# Designing a minibinder against the V-type sodium ATPase E subunit

The surface to be covered on the E subunit of the Enterococcus V-type sodium ATPase is mostly helical, with aliphatic and aromatic side chains lying among glutamates and lysines. The binder is a 63-residue minibinder with two main helices.

Target sequence: MDAIEKIISEIKQQGKQEIEAYVTSEQTRIDQEFQAAQQEILLKQEHEIEKRQQQLLKEFKQRQQRQTLEIRQDALNKKQAYLNQLFDEVVLKMSEWSAEEFQEFMKAQLGSLELTGKATILLGEYSQTKVTQEWLTALSDATVQWELSEEVVPKESGFIVAKDGLDYNFLFSALVEEIQKTEGFKVAEKLFS

Starting binder: SNDRDKNLPRPGETPEEFEARKQRKIEQIVAIWKELSQRLGGLSPKLLEAVRKSAKDVLERLQ

All structures and effects described here come from a structural model, so they are plausible predictions that no experiment has checked. Each variant is made from, and compared with, the parent sequence, meaning the best design up to that point.

1. What happens when Arg21→Asp and Arg39→Met are made together in the binder's first helix? Predicted affinity falls. The mutations remove two positive charges and add a negative one, but neither design can be placed reliably on the target, so contacts cannot explain the loss. The starting binder remains the parent sequence.

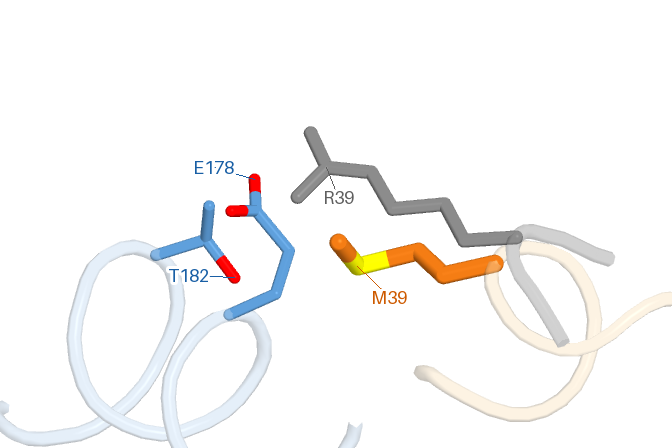
Arg39→Met near target Glu178 and Thr182, with the old side chain in gray, the new one in orange and target residues in blue. In every panel, a dashed line is a polar contact in that particular model; a bond that most other predictions lack is treated as absent in the text.

2. How does Ile32→Lys, also in the first helix, affect the binder? It is predicted to impair binding and is dropped. A branched hydrophobic side chain gives way to a long, charged one, though without a dependable pose for either design the cause remains open.

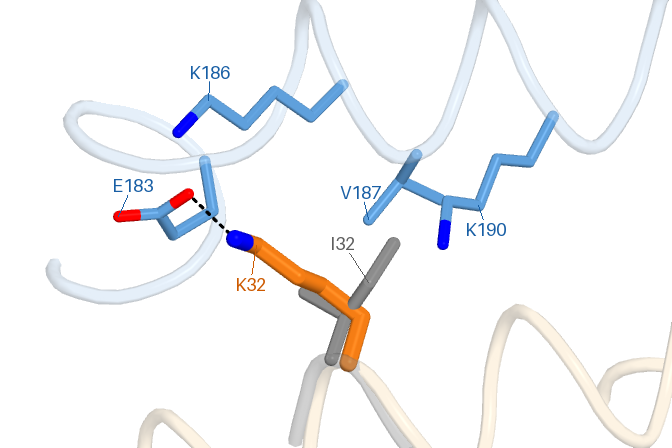
Ile32→Lys with target Glu183, Lys186, Val187 and Lys190.

3. What do Ser54→Thr and Ala55→Ile do in the second helix? Predicted binding is weaker, and neither is kept. Both add β-branched side chains, which helices tend to accommodate less readily. That may contribute, but there is still no reliable interface to inspect.

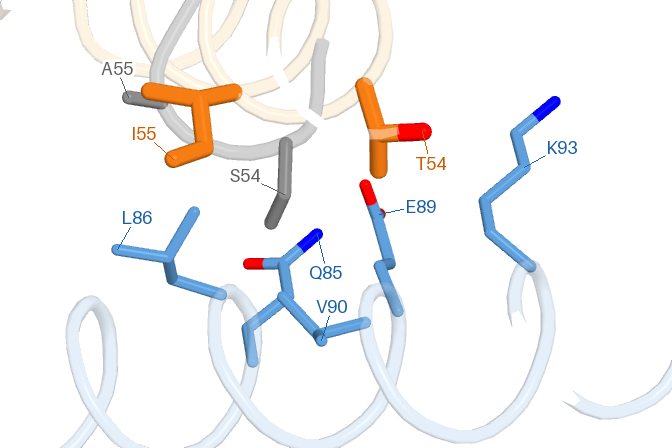
Ser54→Thr and Ala55→Ile with target Leu86, Glu89 and Val90.

4. What is the effect of Gly42→Val, in the loop between the helices? Predicted affinity rises sharply. The binder now takes up a well-defined position, with its Val42 resting against target Leu175. Valine offers a hydrophobic surface that glycine lacks and also restricts the backbone, so it may both anchor and steady the loop. This variant becomes the parent sequence.

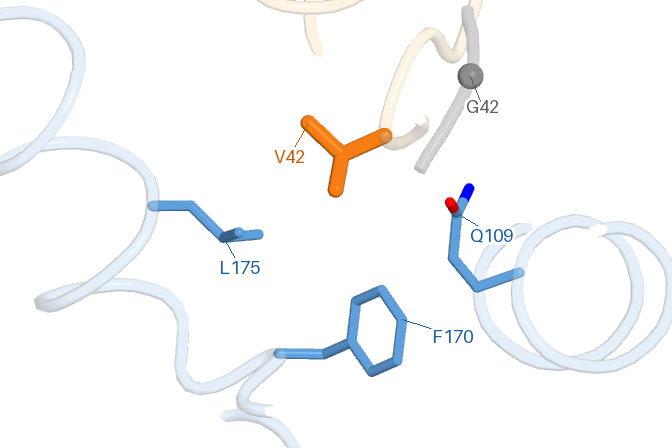
Gly42→Val with target Gln109, Phe170 and Leu175, the old binder superimposed on the new pose.

5. How does the binder fare with Lys6→Met in its N-terminal loop and Arg61→Ala in its second helix? There is a large predicted loss, and both are discarded. In the parent sequence, Lys6 lies against target Ser193, while Arg61 contacts target Gln85 and forms a salt bridge with target Glu89. The variant has no well-defined pose. Losing that charge pair is a plausible cause, but the mutations' effects cannot be separated.

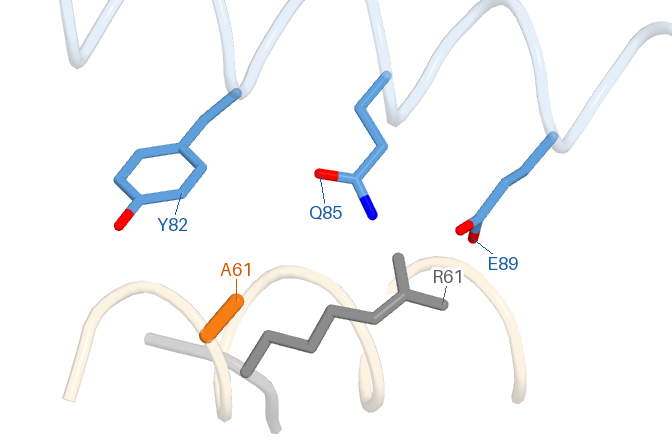
Arg61→Ala with target Tyr82, Gln85 and Glu89.

6. What does Gly41→Ala do in the connecting loop? It is predicted to be strongly deleterious, so glycine stays. Binder Gly41 only grazes target Gln109, yet one added methyl group leaves the binder's placement uncertain. The contacts say little about why; the turn may need a backbone conformation that glycine adopts more easily.

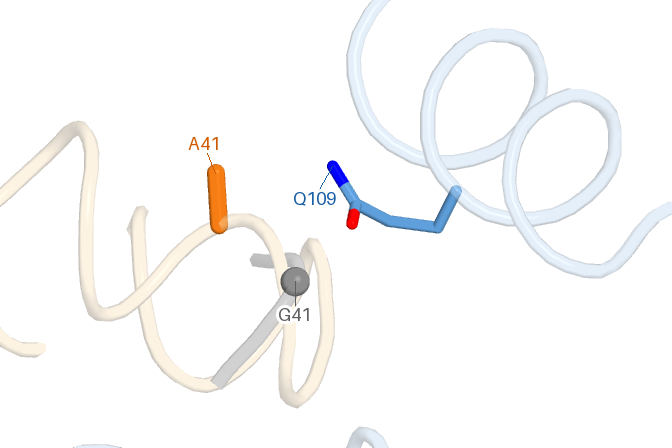
Gly41→Ala beside target Gln109, with the variant overlaid on the earlier design's pose.

7. What follows from Ala50→Leu in the second helix? Predicted binding is much weaker, and the parent sequence stands. Binder Ala50 lightly touches target Val90, Lys93 and Met94, whereas the leucine variant cannot be placed with confidence. Although these neighbors are partly hydrophobic, there is probably too little room for a larger side chain.

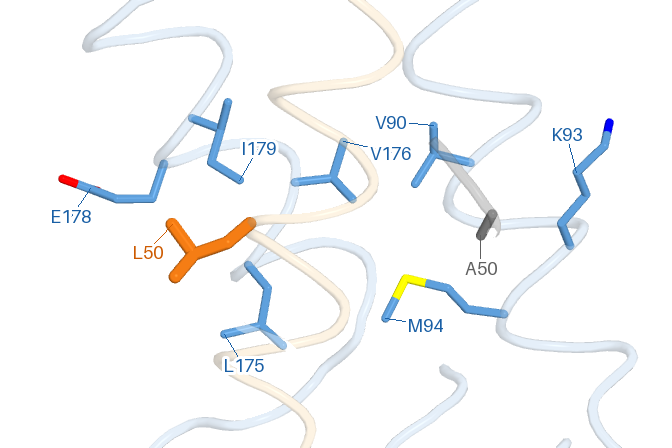
Ala50→Leu overlaid on the earlier design's pose, with target residues including Val90, Lys93 and Met94.

8. How does Leu62→Ala, near the end of the second helix, compare with the parent sequence? Predicted affinity falls, so leucine is retained. Binder Leu62 nestles against target Tyr82, Leu191 and Phe192, of which alanine reaches only Tyr82. The salt bridge from binder Arg39 to target Glu183 also disappears. Spanning this hydrophobic patch seems to take a sizeable side chain.

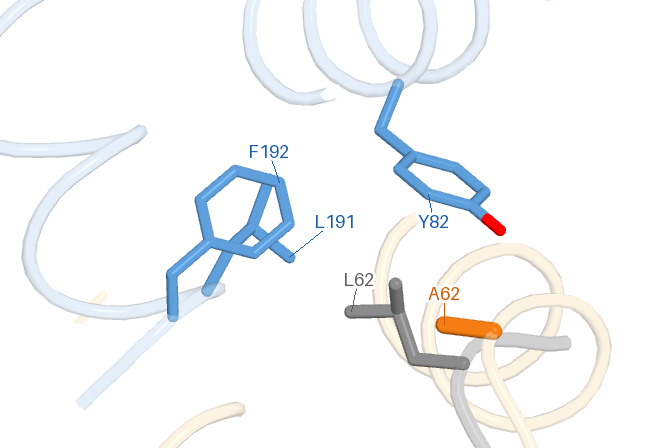
Leu62→Ala with target Tyr82, Leu191 and Phe192.

9. What is the effect of Lys53→Asn, midway along the second helix? It is predicted to be neutral and is not carried forward. Both side chains lie against target Lys93, which suggests that this contact needs neither lysine's length nor its charge.

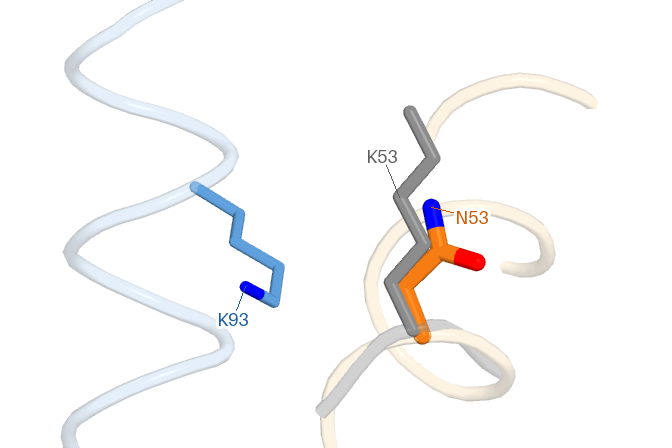
Lys53→Asn beside target Lys93.

10. What happens with Ile32→Asn in the first helix and Lys46→Gln in the second? Predicted affinity falls steeply, and both are dropped. Binder Ile32 packs against target Glu183, Lys186 and Val187, while binder Lys46 rests on target Trp97 and forms a salt bridge with target Glu101. The variant lacks a reliable pose. One mutation makes a nonpolar contact polar and the other removes a pairing charge, so either or both could be responsible.

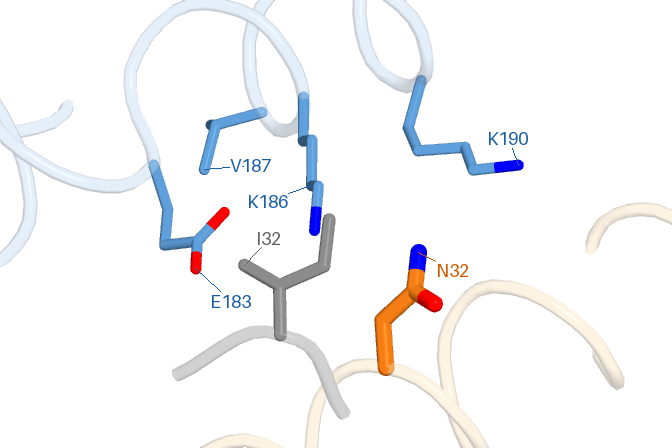
Ile32→Asn overlaid on the earlier design's pose, with target Glu183, Lys186, Val187 and Lys190.

11. How does the binder respond to Leu47→Arg, early in the second helix? The mutation is predicted to impair binding severely and is rejected. Binder Leu47 sits against target Met94, and with arginine the binder's position becomes uncertain. A charged group is probably costly to bury in this largely nonpolar region.

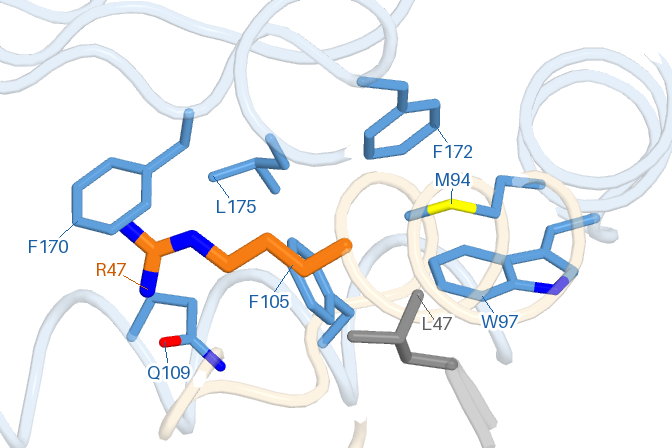
Leu47→Arg overlaid on the earlier design's pose, with target residues including Met94, Trp97 and Phe105.

12. What do Lys25→Glu and Ile32→Trp do together in the first helix? They bring a large predicted loss, leaving the parent sequence unchanged. Binder Lys25 donates a hydrogen bond to the backbone of target Ser193, which glutamate cannot do. Tryptophan may also be too bulky for isoleucine's place against target Glu183, Lys186 and Val187. The variant has no trustworthy pose, and neither mutation can be singled out.

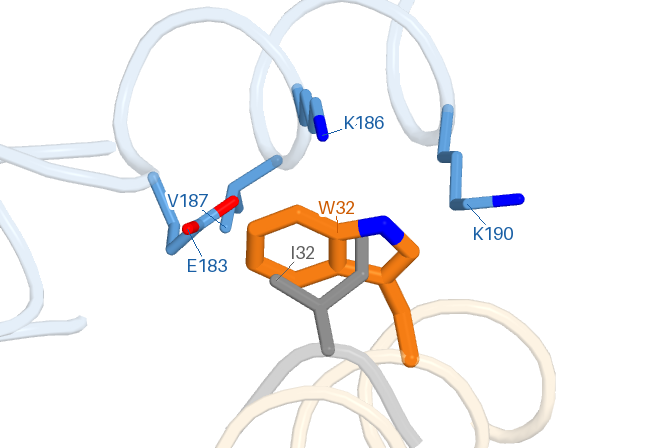
Ile32→Trp with target Glu183, Lys186, Val187 and Lys190.

13. What comes of Leu36→Asp in the first helix? Predicted binding is stronger, and the variant becomes the parent sequence. Leucine packs against target Ile179, Thr182 and Glu183; aspartate still touches Ile179 and Glu183 and makes a hydrogen bond to Thr182. That bond or the smaller size may help. However, aspartate brings a like charge close to target Glu183, binder Arg39 loses its salt bridge to that residue, and binder Arg61 no longer packs against target Gln85. The contacts therefore explain the result only in part.

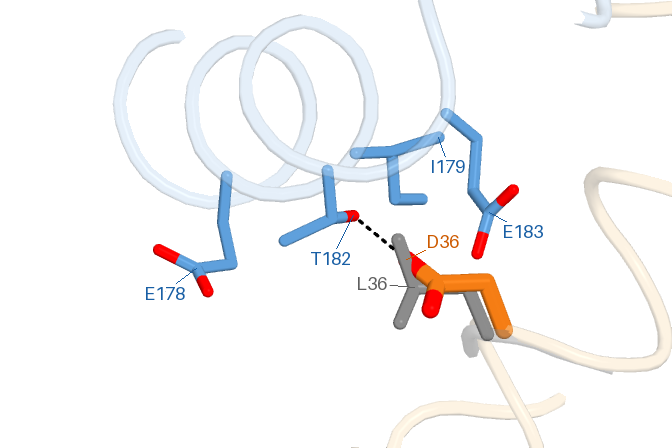
Leu36→Asp with target Glu178, Ile179, Thr182 and Glu183.

14. How do Asp36→Ala and Lys53→Asp, one in each helix, affect the design? Together they are predicted to improve binding, and both are kept. Binder Ala36 gives up the hydrogen bond to target Thr182 but still meets target Ile179 and Glu183, now without charge repulsion. Binder Asp53 stays against the oppositely charged target Lys93, though no salt bridge appears. Elsewhere, binder Arg39 regains its salt bridge with target Glu183, binder Leu40 reaches target Ile179, and binder Arg61 trades a hydrogen bond to target Gln85 for packing. Better charge matching at either mutated position could account for the gain.

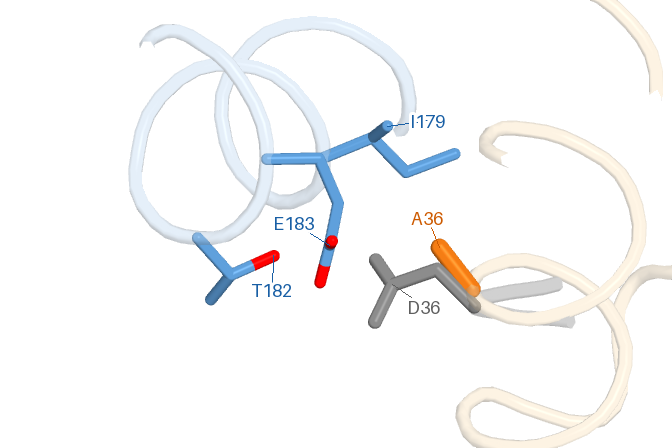
Asp36→Ala with target Ile179, Thr182 and Glu183.

15. What is the result of Asp57→Glu and Arg61→Glu in the second helix? Predicted affinity is about the same, and neither is adopted. Either acid at binder position 57 pairs with target Lys93 while lying near the like charge of target Glu89. Binder Glu61 makes a hydrogen bond to target Gln85, but replaces arginine's salt bridge to Glu89 with another like-charge encounter. That bridge thus appears dispensable here, which cautions against blaming it alone for the loss in variant 5.

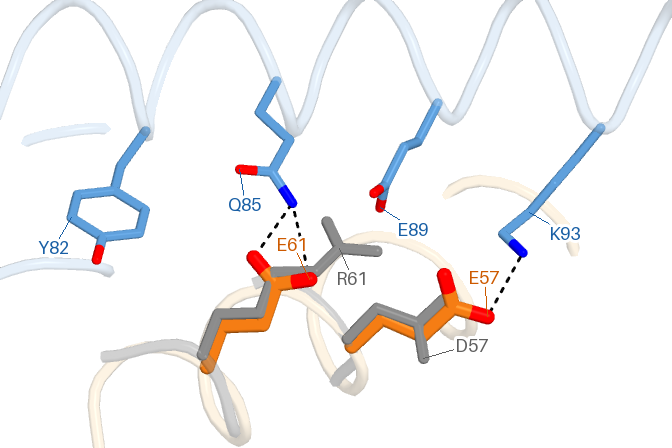
Asp57→Glu and Arg61→Glu with target Tyr82, Gln85, Glu89 and Lys93.

16. What happens when Arg39→Gln in the first helix accompanies Leu59→Phe in the second? Predicted binding barely changes, and the parent sequence stands. Glutamine forfeits the salt bridge with target Glu183 and finds no lasting partner, while phenylalanine leans on target Leu191 as leucine does. Unless the effects cancel, neither the bridge nor the larger side chain adds much.

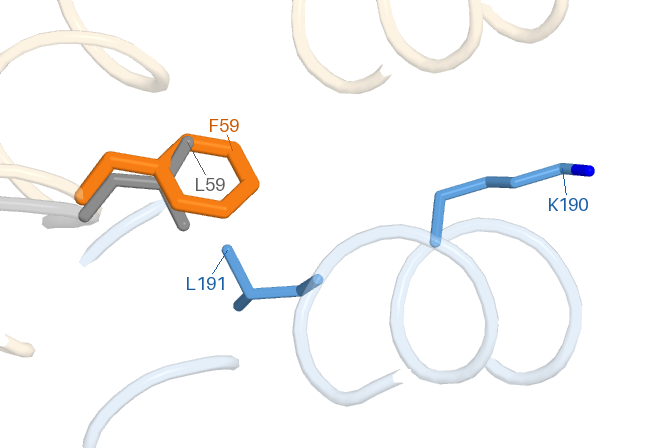
Leu59→Phe with target Lys190 and Leu191.

17. What do Asp5→Tyr in the N-terminal loop and Leu62→Met in the second helix do? They yield a predicted gain, and both enter the parent sequence. Binder Asp5 has no persistent target contact, whereas tyrosine lies against target Ala75, Lys78 and Lys79, plausibly setting its ring along the lysines' hydrocarbon stems. Methionine preserves leucine's contacts with target Tyr82, Leu191 and Phe192. Binder Ser54 shifts its hydrogen bond from the backbone of target Leu86 to that of Val90, binder Arg61 returns from packing to hydrogen bonding with target Gln85, and binder Lys6 leaves target Ser193. The added tyrosine contacts are an attractive explanation, but no variant isolates them.

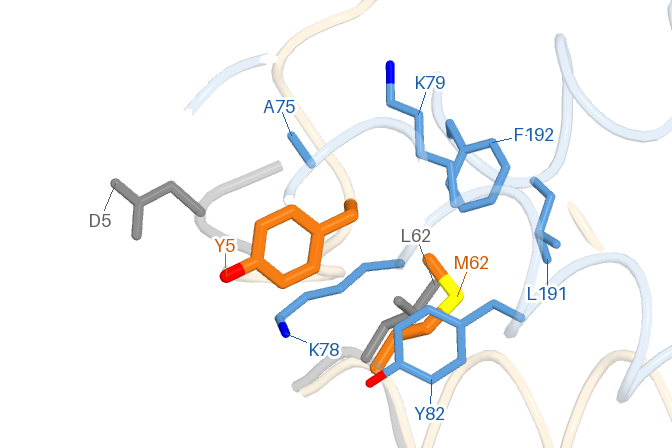
Asp5→Tyr and Leu62→Met with target Ala75, Lys78, Lys79, Tyr82, Leu191 and Phe192.

18. How does the binder fare with Tyr5→Trp in that loop and Arg61→Tyr in the second helix? The pair is predicted to be neutral and is not kept. Tryptophan retains target Lys78 and Lys79, leaves Ala75, and reaches Tyr82 and Phe192. Binder Tyr61 loses arginine's salt bridge to target Glu89 and hydrogen bond to target Gln85, instead packing against Gln85 and making a backbone hydrogen bond with target Tyr82. The exchanged contacts may roughly balance.

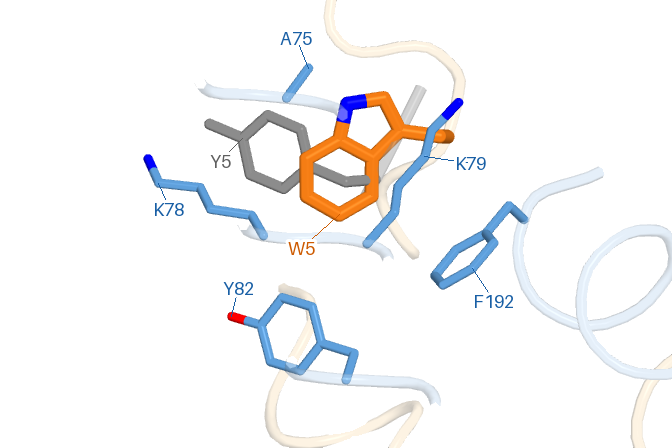
Tyr5→Trp with target Ala75, Lys78, Lys79, Tyr82 and Phe192.

The best design overall is variant 17, which differs from the start by Asp5→Tyr, Leu36→Ala, Gly42→Val, Lys53→Asp and Leu62→Met. Its predicted binding is far stronger than the starting binder's, and its interface is modelled with confidence.

Final binder: SNDRYKNLPRPGETPEEFEARKQRKIEQIVAIWKEASQRLGVLSPKLLEAVRDSAKDVLERMQ

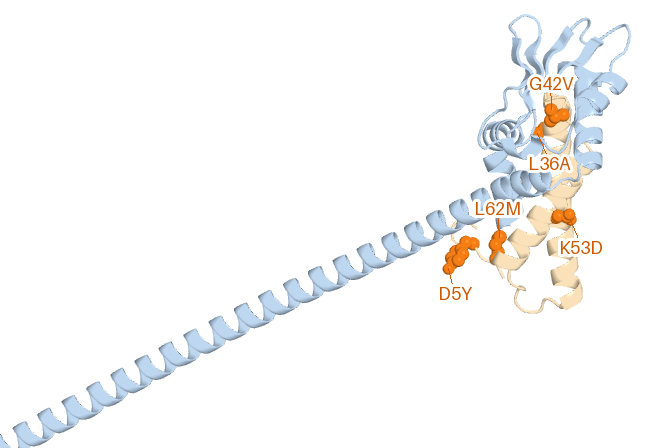
The whole final complex, with the target in pale blue, the binder in pale orange and side chains that differ from the start as orange spheres.

What does this target want from a binder? The predictions favor a hydrophobic face with carefully sized side chains. The clearest gain comes from valine at binder position 42, which in the final complex meets target Gln109 and Phe170. Single mutations also support isoleucine at 32 against target Val187, leucine at 47 against target Met94, and a sizeable nonpolar residue at 62 across target Tyr82, Leu191 and Phe192. Binder Trp33 and Val58 add broad hydrophobic contacts, although no variant tests them.

Around that face, the predictions favor a small residue at binder position 36, alanine at 50 and glycine at 41. Evidence from paired mutations, which is less certain, supports an aromatic ring at 5 beside target Lys78 and Lys79, a hydrogen-bond donor at 25 for the backbone of target Ser193, and a positive charge at 46 facing target Glu101. Binder positions 39, 53, 57, 59 and 61 appear to tolerate some substitutions, so not every salt bridge needs preserving. The changes to avoid, according to the predictions, are a positive charge at 32 or 47, added bulk at 41 or 50, and a truncated side chain at 62.